Researcher: The target is a viral protein annotated as a bacterial Ig-like domain-containing protein.

Target sequence: MSAIINHAVASGKVGRGQAIQVNGKFDGLAQPHLVTLSLDGKVVEQIYTDQQGYFKAELDSKGLSVGAHTVSYFLEENTEAGQEHTGDIKVRVTK

Starting minibinder sequence: SPEAEFERFFGEELGPMLRANPVFRGFLARVLARQGLDVPPEDVAAAFADPARREEIRAALRRMSPEARRRFIRNMRILRRMAA

Predicted starting complex, target first:
């Protein structure tokens, strides 16, 4: 496997109580992989990609303060070689 | 050395991680299963606390290639940062 190129985006701005939409793709995957999502350093979701490496999540924004927050992701490799991809996405919560 | 890094991680860091958050228990359970040791995620912390089961876990992790073991340690540390 030569390279896994990730693209993950999230809602740039959400009102409190609206879902933070997270969409991503990890290129070069030949099977589903587990993705761990955290919000401000707290794990909130674990989901599998599809066979093409796409994943989609809706994260609850209830209880978040107005202002800037960080969504982080981690792709768990299921191969013996073990690769992981991680990144951070900025999101703003509005009233 | 890689061996000393593993023994330090295993002896000092892994236990607290397993107690702190179910994400670590799930991740370790999946790694152990690949090495032929089936420990359900809900049993991982208790197994690590038991001396005989802890040595089984150590042996399973030592069956990993050196490269895979280094990545396992790195991945656990990344998850710790994400779950802090």
């Amino acid at each position: 496997m030569s390279a896994i190129i990730n693209h993950a985006v999230a809602s740039g701005k959400v009102g409190r109580g609206q879902a933070i939409q997270v969409n991503g793709k990890f290129d070069g995957l030949a099977q589903p992989h587990l993705v761990t999502l955290s919000l401000d350093g707290k794990v909130v979701e674990q989901i599998y990609t599809d066979q093409q490496g796409y994943f989609k999540a809706e994260l609850d924004s209830k209880g978040l303060s107005v202002g800037a927050h960080t969504v982080s992701y981690f792709l768990e490799e299921n191969t013996e070689a073990g690769q992981e991809h991680t990144g951070d996405i900025k999101v703003r919560v509005t009233k | 050395s890689p061996e000393a890094e593993f023994e330090r991680f295993f002896g000092e860091e892994l236990g607290p991680m397993l107690r702190a958050n179910p994400v670590f228990r799930g991740f370790l359970a999946r790694v152990l299963a690949r090495q032929g040791l089936d420990v359900p995620p809900e049993d991982v912390a208790a197994a690590f606390a038991d001396p005989a089961r802890r040595e089984e876990i150590r042996a399973a992790l030592r069956r990993m290639s050196p490269e895979a073991r280094r990545r396992f340690i790195r991945n656990m540390r990344i998850l710790r940062r994400m779950a802090a």

Modeller: All structures and outcomes here are computed predictions, unverified by measurement.

Researcher: What is your best estimate of whether Ala84→Thr in the binder strengthens, weakens or preserves binding?

Modeller: Strengthens, by this estimate, so this design becomes the incumbent. The binder's last residue makes a backbone-to-backbone hydrogen bond with the target's Gly41, both before and after. Threonine adds a hydroxyl, but the unchanged contact doesn't explain the gain.

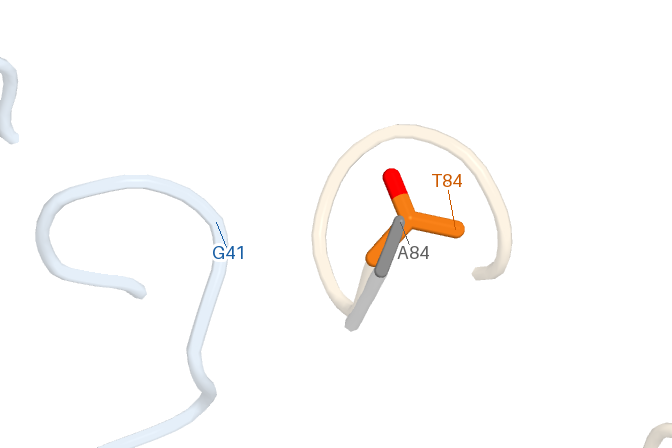
Ala84→Thr beside the target's Gly41, with the old side chain gray, the new one orange and target residues blue. The close-ups each come from a single predicted structure, whose polar contacts are dashed; the discussion ignores those that don't recur across predictions.

Researcher: Is binding lower or higher after Arg30→Ile + Arg74→Val?

Modeller: Much lower, as predicted, with no reliable binding arrangement. Arg30, in the binder's second helix, forms a salt bridge with the target's Glu76, while Arg74, in the fifth, only grazes the target's Ala81. Losing the salt bridge is a plausible cause, though both substitutions remove positive charge near an acidic target loop.

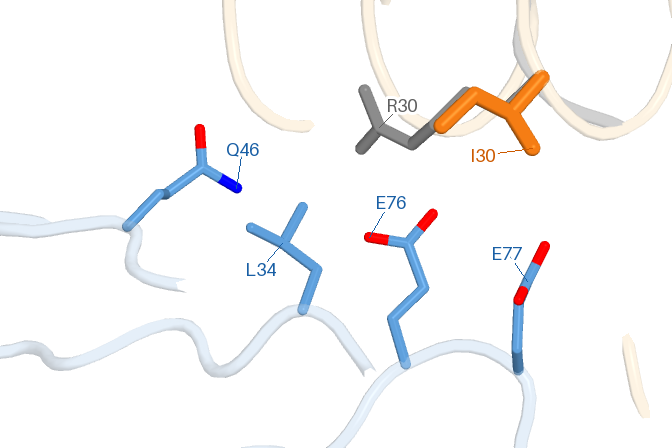
Arg30→Ile overlaid on the earlier pose, with target Leu34, Gln46, Glu76 and Glu77.

Researcher: What happens to binding if we go with Leu79→Ile + Ala83→Val?

Modeller: Predicted binding gets far weaker, and the placement becomes uncertain. Leu79, in the fifth helix, rests against the target's Phe74, and Ala83 in the tail brushes target Gly41 and Val43. Both replacements branch close to the backbone, which may distort the helix end or crowd the target.

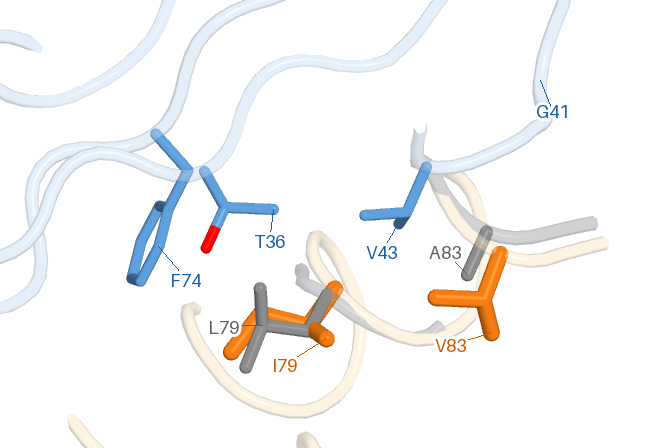
Leu79→Ile + Ala83→Val, with target Thr36, Gly41, Val43 and Phe74.

Researcher: Does the Asn21→His + Phe27→Tyr design retain less affinity than the incumbent?

Modeller: No, it is predicted to hold more, and both substitutions carry forward. The binder's loop residue Asn21 has no lasting contact, whereas histidine lies against the target's Val43. Tyr27, in the second helix, leans on target Glu76 as phenylalanine does, and binder Arg71 gains a hydrogen bond to the backbone of target Glu80. The broader contact may help, but neither substitution can take sole credit.

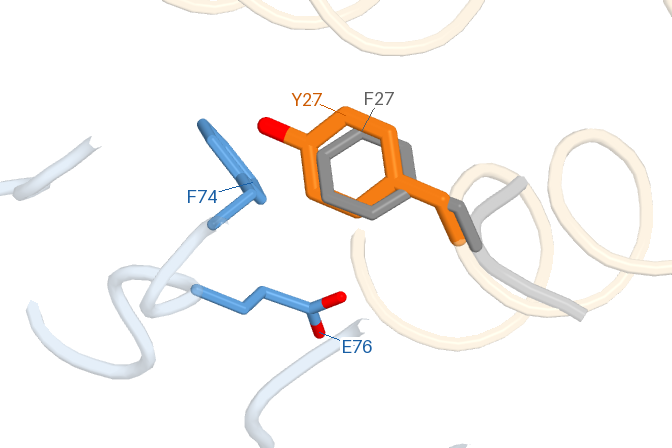
Phe27→Tyr, with target Phe74 and Glu76.

Researcher: Does Arg34→Gly + Arg71→His leave binding intact?

Modeller: No, it severely impairs modelled binding, leaving no dependable pose. Arg34, in the second helix, touches the target's Asn78. Arg71, in the fifth, has that bond to Glu80 and a salt bridge with target Glu84. Histidine is shorter and mostly neutral, and glycine loosens helices, so either could be responsible.

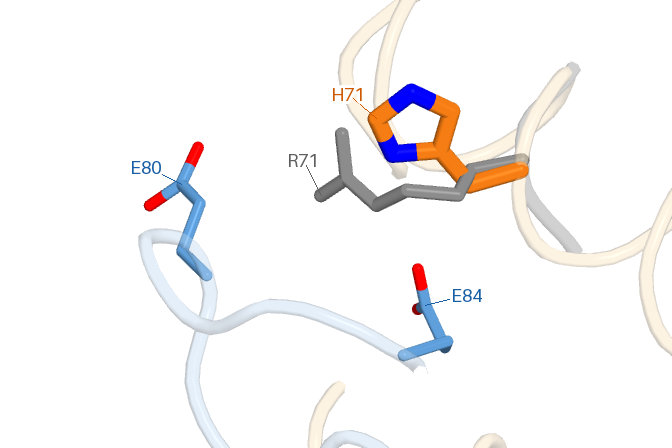
Arg71→His overlaid on the earlier pose, with target Glu80 and Glu84.

Researcher: Would you estimate that Leu79→Pro strengthens, weakens or preserves binding?

Modeller: Greatly weakens, by this estimate, and the binder has no convincing placement. Leu79 covers the target's Thr36 and Phe74. Proline lacks both leucine's reach and the backbone NH that a helix needs, so it probably disrupts this contact and the helix around it.

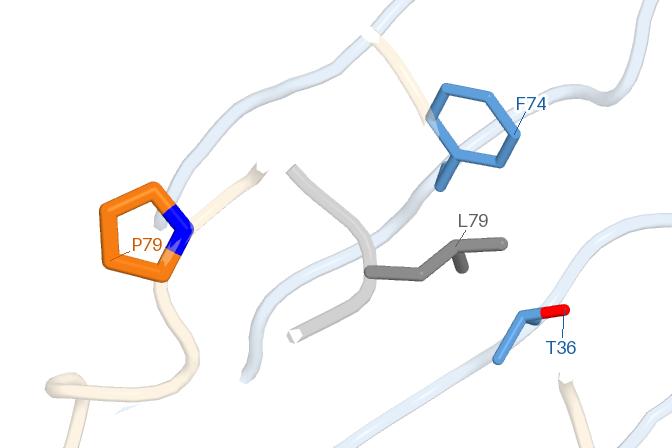
Leu79→Pro overlaid on the earlier pose, with target Thr36 and Phe74.

Researcher: Is binding lower or higher with Tyr27→Phe + Arg71→Lys?

Modeller: Lower, in the prediction. Phe27 still meets the target's Glu76, but Lys71 only touches target Thr79, giving up arginine's links to Glu80 and Glu84. Binder Asn75 also loses contact with target Glu84. Arginine's forked tip may matter beyond its charge, although the missing tyrosine hydroxyl could contribute.

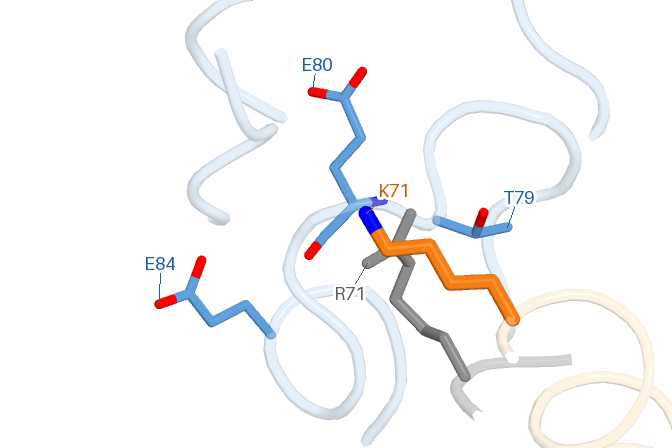
Arg71→Lys, with target Thr79, Glu80 and Glu84.

Researcher: What does Ala68→Arg + Met82→Phe do to binding?

Modeller: It improves predicted binding, giving a new incumbent. Both sit in the fifth helix. Ala68 has no regular partner, but arginine reaches the target's Glu80 with a salt bridge and a hydrogen bond to its backbone. Phe82 keeps methionine's footprint on target Thr36, Ser38, Ser72, Tyr73 and Phe74, and adds backbone hydrogen bonds with Lys42 and Val43. Binder Arg71 shifts its hydrogen bond from target Glu80 to Gly82, and Thr84 gains another with target Gly41. Charge pairing and a flat ring against the strands could both contribute.

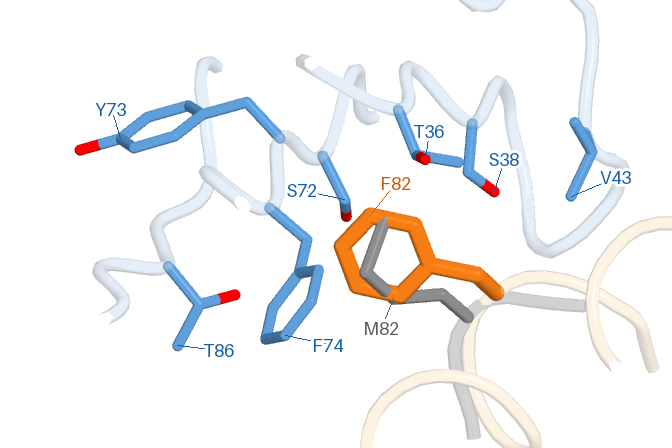
Met82→Phe, with target Thr36, Ser38, Val43, Ser72, Tyr73, Phe74 and Thr86.

Researcher: Does Arg68→Ala + Ala83→Leu retain less affinity than the incumbent?

Modeller: Yes, far less is expected, and no clear pose emerges. Alanine cannot reproduce Arg68's bonds to the target's Glu80, while leucine adds bulk beside target Gly41 and Val43. Earlier designs dock with Ala68, which casts suspicion on Leu83 without isolating it.

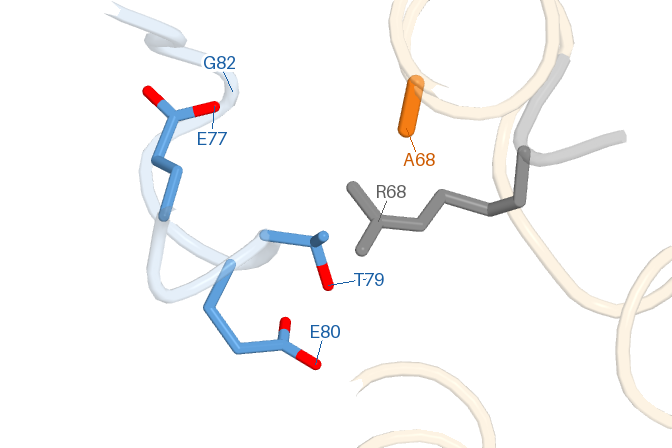
Arg68→Ala, with target Glu77, Thr79, Glu80 and Gly82.

Researcher: Is binding left intact by Arg30→Tyr + Thr84→Glu?

Modeller: No, computed binding suffers badly and the arrangement is unreliable. Tyrosine cannot replace Arg30's salt bridge with the target's Glu76. Thr84 hydrogen-bonds to the backbone of target Gly41, and glutamate there might be repelled by the neighbouring Asp40. The effects can't be separated.

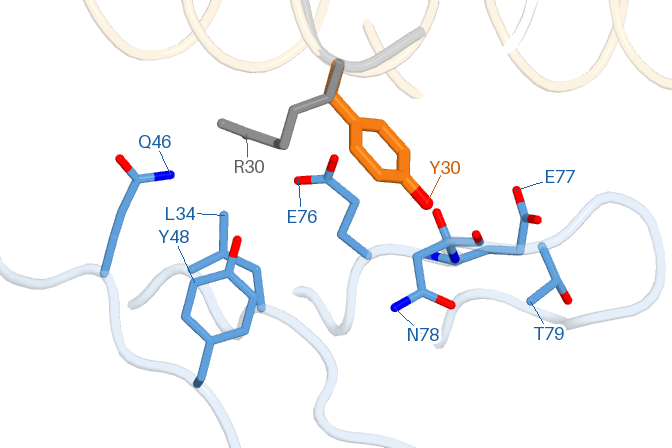
Arg30→Tyr overlaid on the earlier pose, with target residues including Leu34, Gln46, Glu76 and Glu77.

Researcher: By your estimate, does Arg34→Lys + Phe48→His strengthen, weaken or preserve binding?

Modeller: Strengthens, by this estimate, and this design is now the incumbent. Lys34 keeps arginine's contact with the target's Asn78 and adds a hydrogen bond to the backbone of Glu77, although binder Phe82 loses one to target Ser38. Position 48, in the third helix, has no sustained target contact with either residue. Lysine's fit to the loop is the visible explanation, but an indirect effect of histidine remains possible.

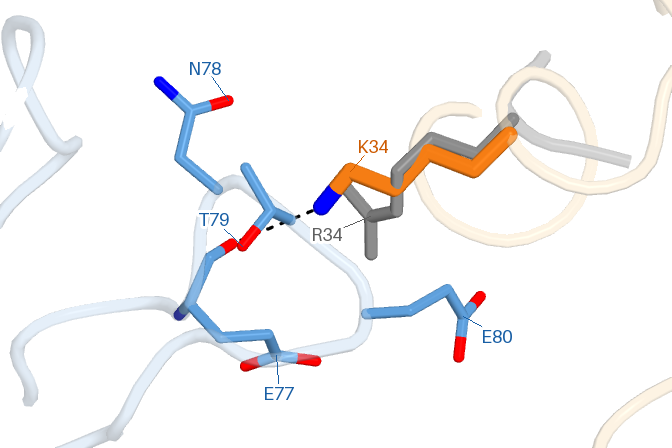
Arg34→Lys, with target Glu77, Asn78, Thr79 and Glu80.

Researcher: Does binding end up lower or higher after Arg68→Lys + Arg74→Thr?

Modeller: Much lower, by prediction. In the incumbent, Arg68 forms salt bridges with the target's Glu77 and Glu80, and Arg74 with Glu84. Lys68 merely touches Glu80, and Thr74 has no persistent contact. Binder Tyr27 and Lys34 also lose hydrogen bonds to target Glu77, suggesting that the grip on the acidic loop loosens as a whole.

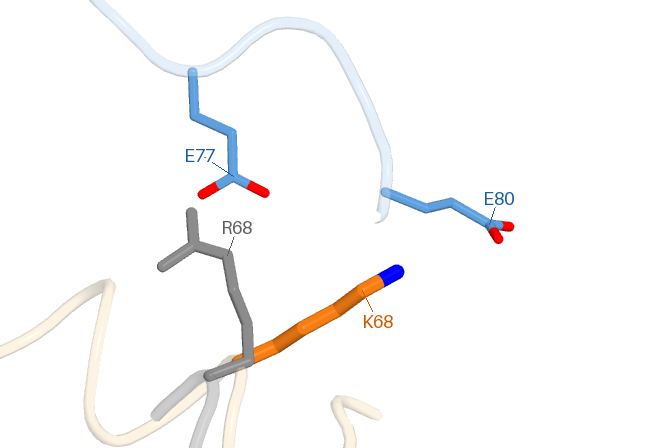
Arg68→Lys, with target Glu77 and Glu80.

Researcher: And what happens to binding with Arg30→Pro + Arg68→Ser?

Modeller: It gets far weaker in the model, with no trustworthy placement. Neither replacement can keep the arginines' salt bridges to target Glu76, Glu77 and Glu80. Proline may additionally kink the binder's second helix, so charge and shape are confounded.

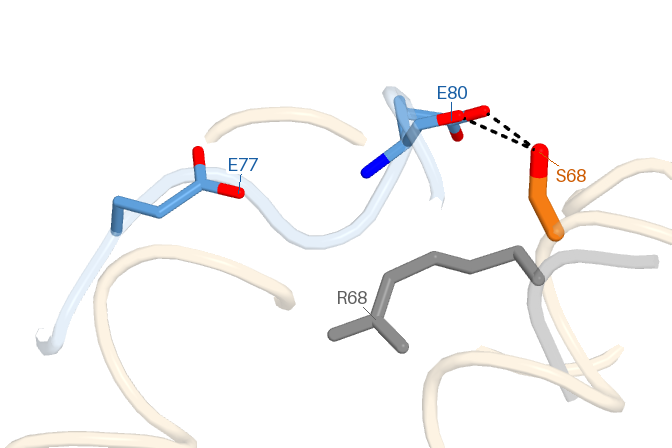
Arg68→Ser, with target Glu77 and Glu80.

Researcher: Does the Gln35→Arg + Asn75→Leu design retain less affinity than the incumbent?

Modeller: Yes, much less is predicted, and its pose is uncertain. Gln35, in the second helix, hydrogen-bonds to the target's Glu80. Asn75, in the fifth, sits against target Phe74 and hydrogen-bonds to Glu84. Leucine cannot make that bond, and arginine might fit poorly despite its complementary charge.

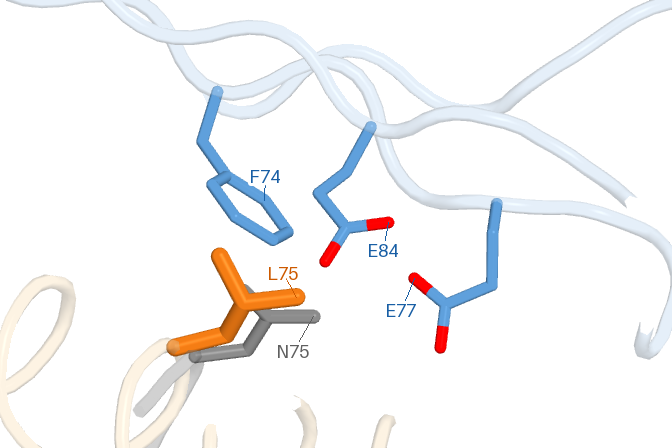
Asn75→Leu overlaid on the earlier pose, with target Phe74, Glu77 and Glu84.

Researcher: Does His21→Glu + Phe82→Leu leave binding intact?

Modeller: No, it sharply impairs predicted binding. Glu21 loses histidine's contact with the target's Val43. Leu82 still covers target Ser38, Ser72, Tyr73 and Phe74 and gains a backbone hydrogen bond to Ser38, but loses Thr36 and the backbone bonds with Lys42 and Val43. Binder Tyr27 and Lys34 also let go of target Glu77. Reduced coverage and added negative charge could each hurt.

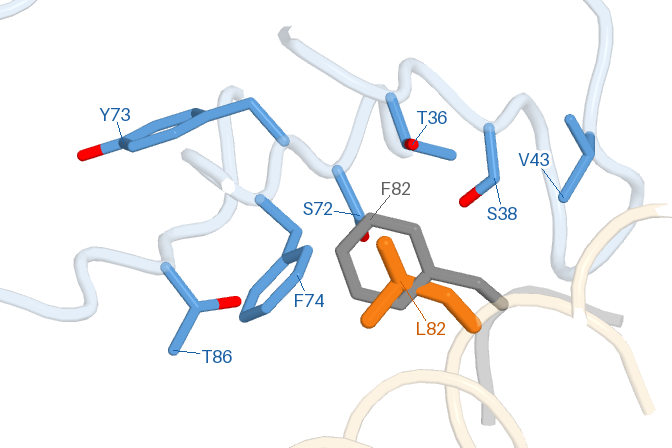
Phe82→Leu, with target Thr36, Ser38, Val43, Ser72, Tyr73, Phe74 and Thr86.

Researcher: What is your estimate for Asn75→His: stronger, weaker or preserved binding?

Modeller: Far weaker, by this estimate, with no credible docking. This is a lone substitution, so position 75 itself is sensitive. Histidine can form hydrogen bonds, but its ring probably fits poorly where the small amide lies against target Phe74 and Glu84.

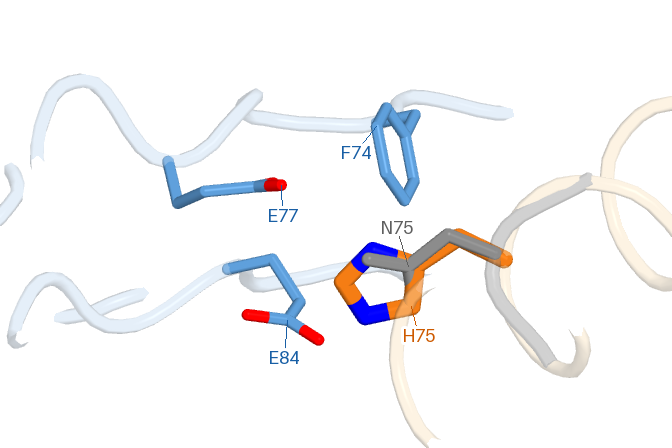
Asn75→His overlaid on the earlier pose, with target Phe74, Glu77 and Glu84.

Researcher: Is binding lower or higher after Lys34→Arg + Asn75→Arg?

Modeller: Much lower, as modelled, despite new contacts. Arg75 still touches the target's Phe74, forms salt bridges with Glu77 and Glu84, and hydrogen-bonds to the backbone of target Leu75. Arg34 bonds to the backbone of target Asn78 instead of Glu77. Meanwhile, binder Tyr27 loses target Glu77, and binder Val23 loses target Val43. Since earlier incumbents carry Arg34, I suspect the long Arg75 displaces its neighbours.

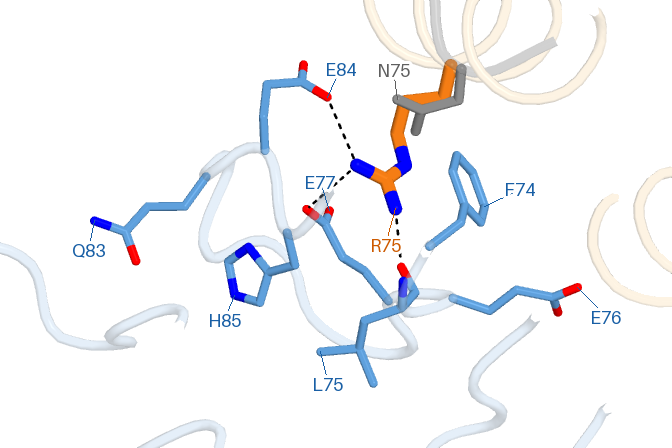
Asn75→Arg, with target residues including Phe74, Leu75, Glu77 and Glu84.

Researcher: What happens to binding if we go with Leu79→Thr + Ala83→Lys?

Modeller: Expected binding falls steeply, and no well-defined pose remains. Threonine is shorter and more polar than Leu79, so it probably covers the target's Thr36 and Phe74 poorly. Lysine puts a long, charged chain where alanine just skims target Gly41 and Val43. Either could account for the loss.

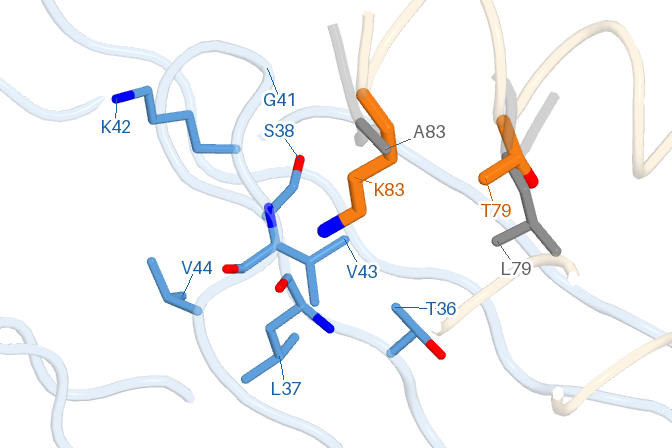
Leu79→Thr + Ala83→Lys overlaid on the earlier pose, with target residues including Thr36, Gly41, Lys42 and Val43.

Researcher: Which design is best overall?

Modeller: The incumbent carrying Asn21→His + Phe27→Tyr + Arg34→Lys + Phe48→His + Ala68→Arg + Met82→Phe + Ala84→Thr. Its predicted binding is far better than the starting design's, and its interface is modelled with confidence.

Final sequence: SPEAEFERFFGEELGPMLRAHPVFRGYLARVLAKQGLDVPPEDVAAAHADPARREEIRAALRRMSPERRRRFIRNMRILRRFAT

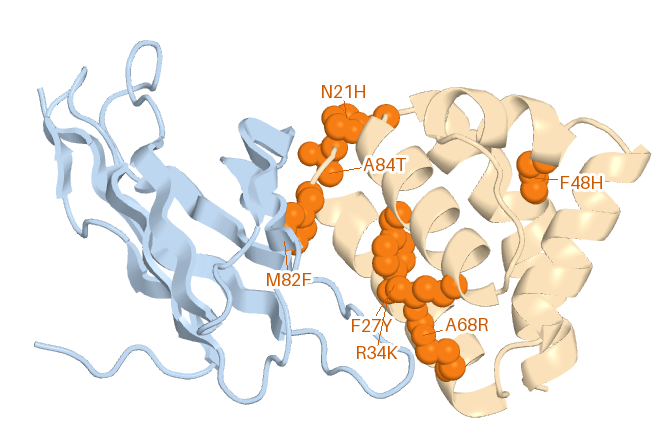
The final complex, with the target pale blue, the binder pale orange and side chains that differ from the start as orange spheres.

Researcher: What does this target want from a binder?

Modeller: The predictions favor positive and polar side chains along its acidic loop. Binder Arg30 pairs with target Glu76, Arg68 with Glu77 and Glu80, and Arg71 and Arg74 with Glu84, supported by hydrogen bonds from Tyr27, Lys34 and Gln35.

On the target's strands, they favor hydrophobic coverage around Phe74 from binder Ile78, Leu79 and Phe82, with a small amide, Asn75, alongside. Binder His21 and Val23 meet target Val43, while a compact tail of Ala83 and Thr84 lies by target Gly41.

They argue against stripping the arginines, assuming lysine can stand in at 68 or 71, putting proline in the contacting helices, replacing Leu79, or enlarging 75 or 83. Most of this rests on paired substitutions: only the benefit of Thr84 and the costs of Pro79 and His75 are isolated. Even on this acidic surface, added positive charge appears useful only where it fits without disturbing neighbouring contacts.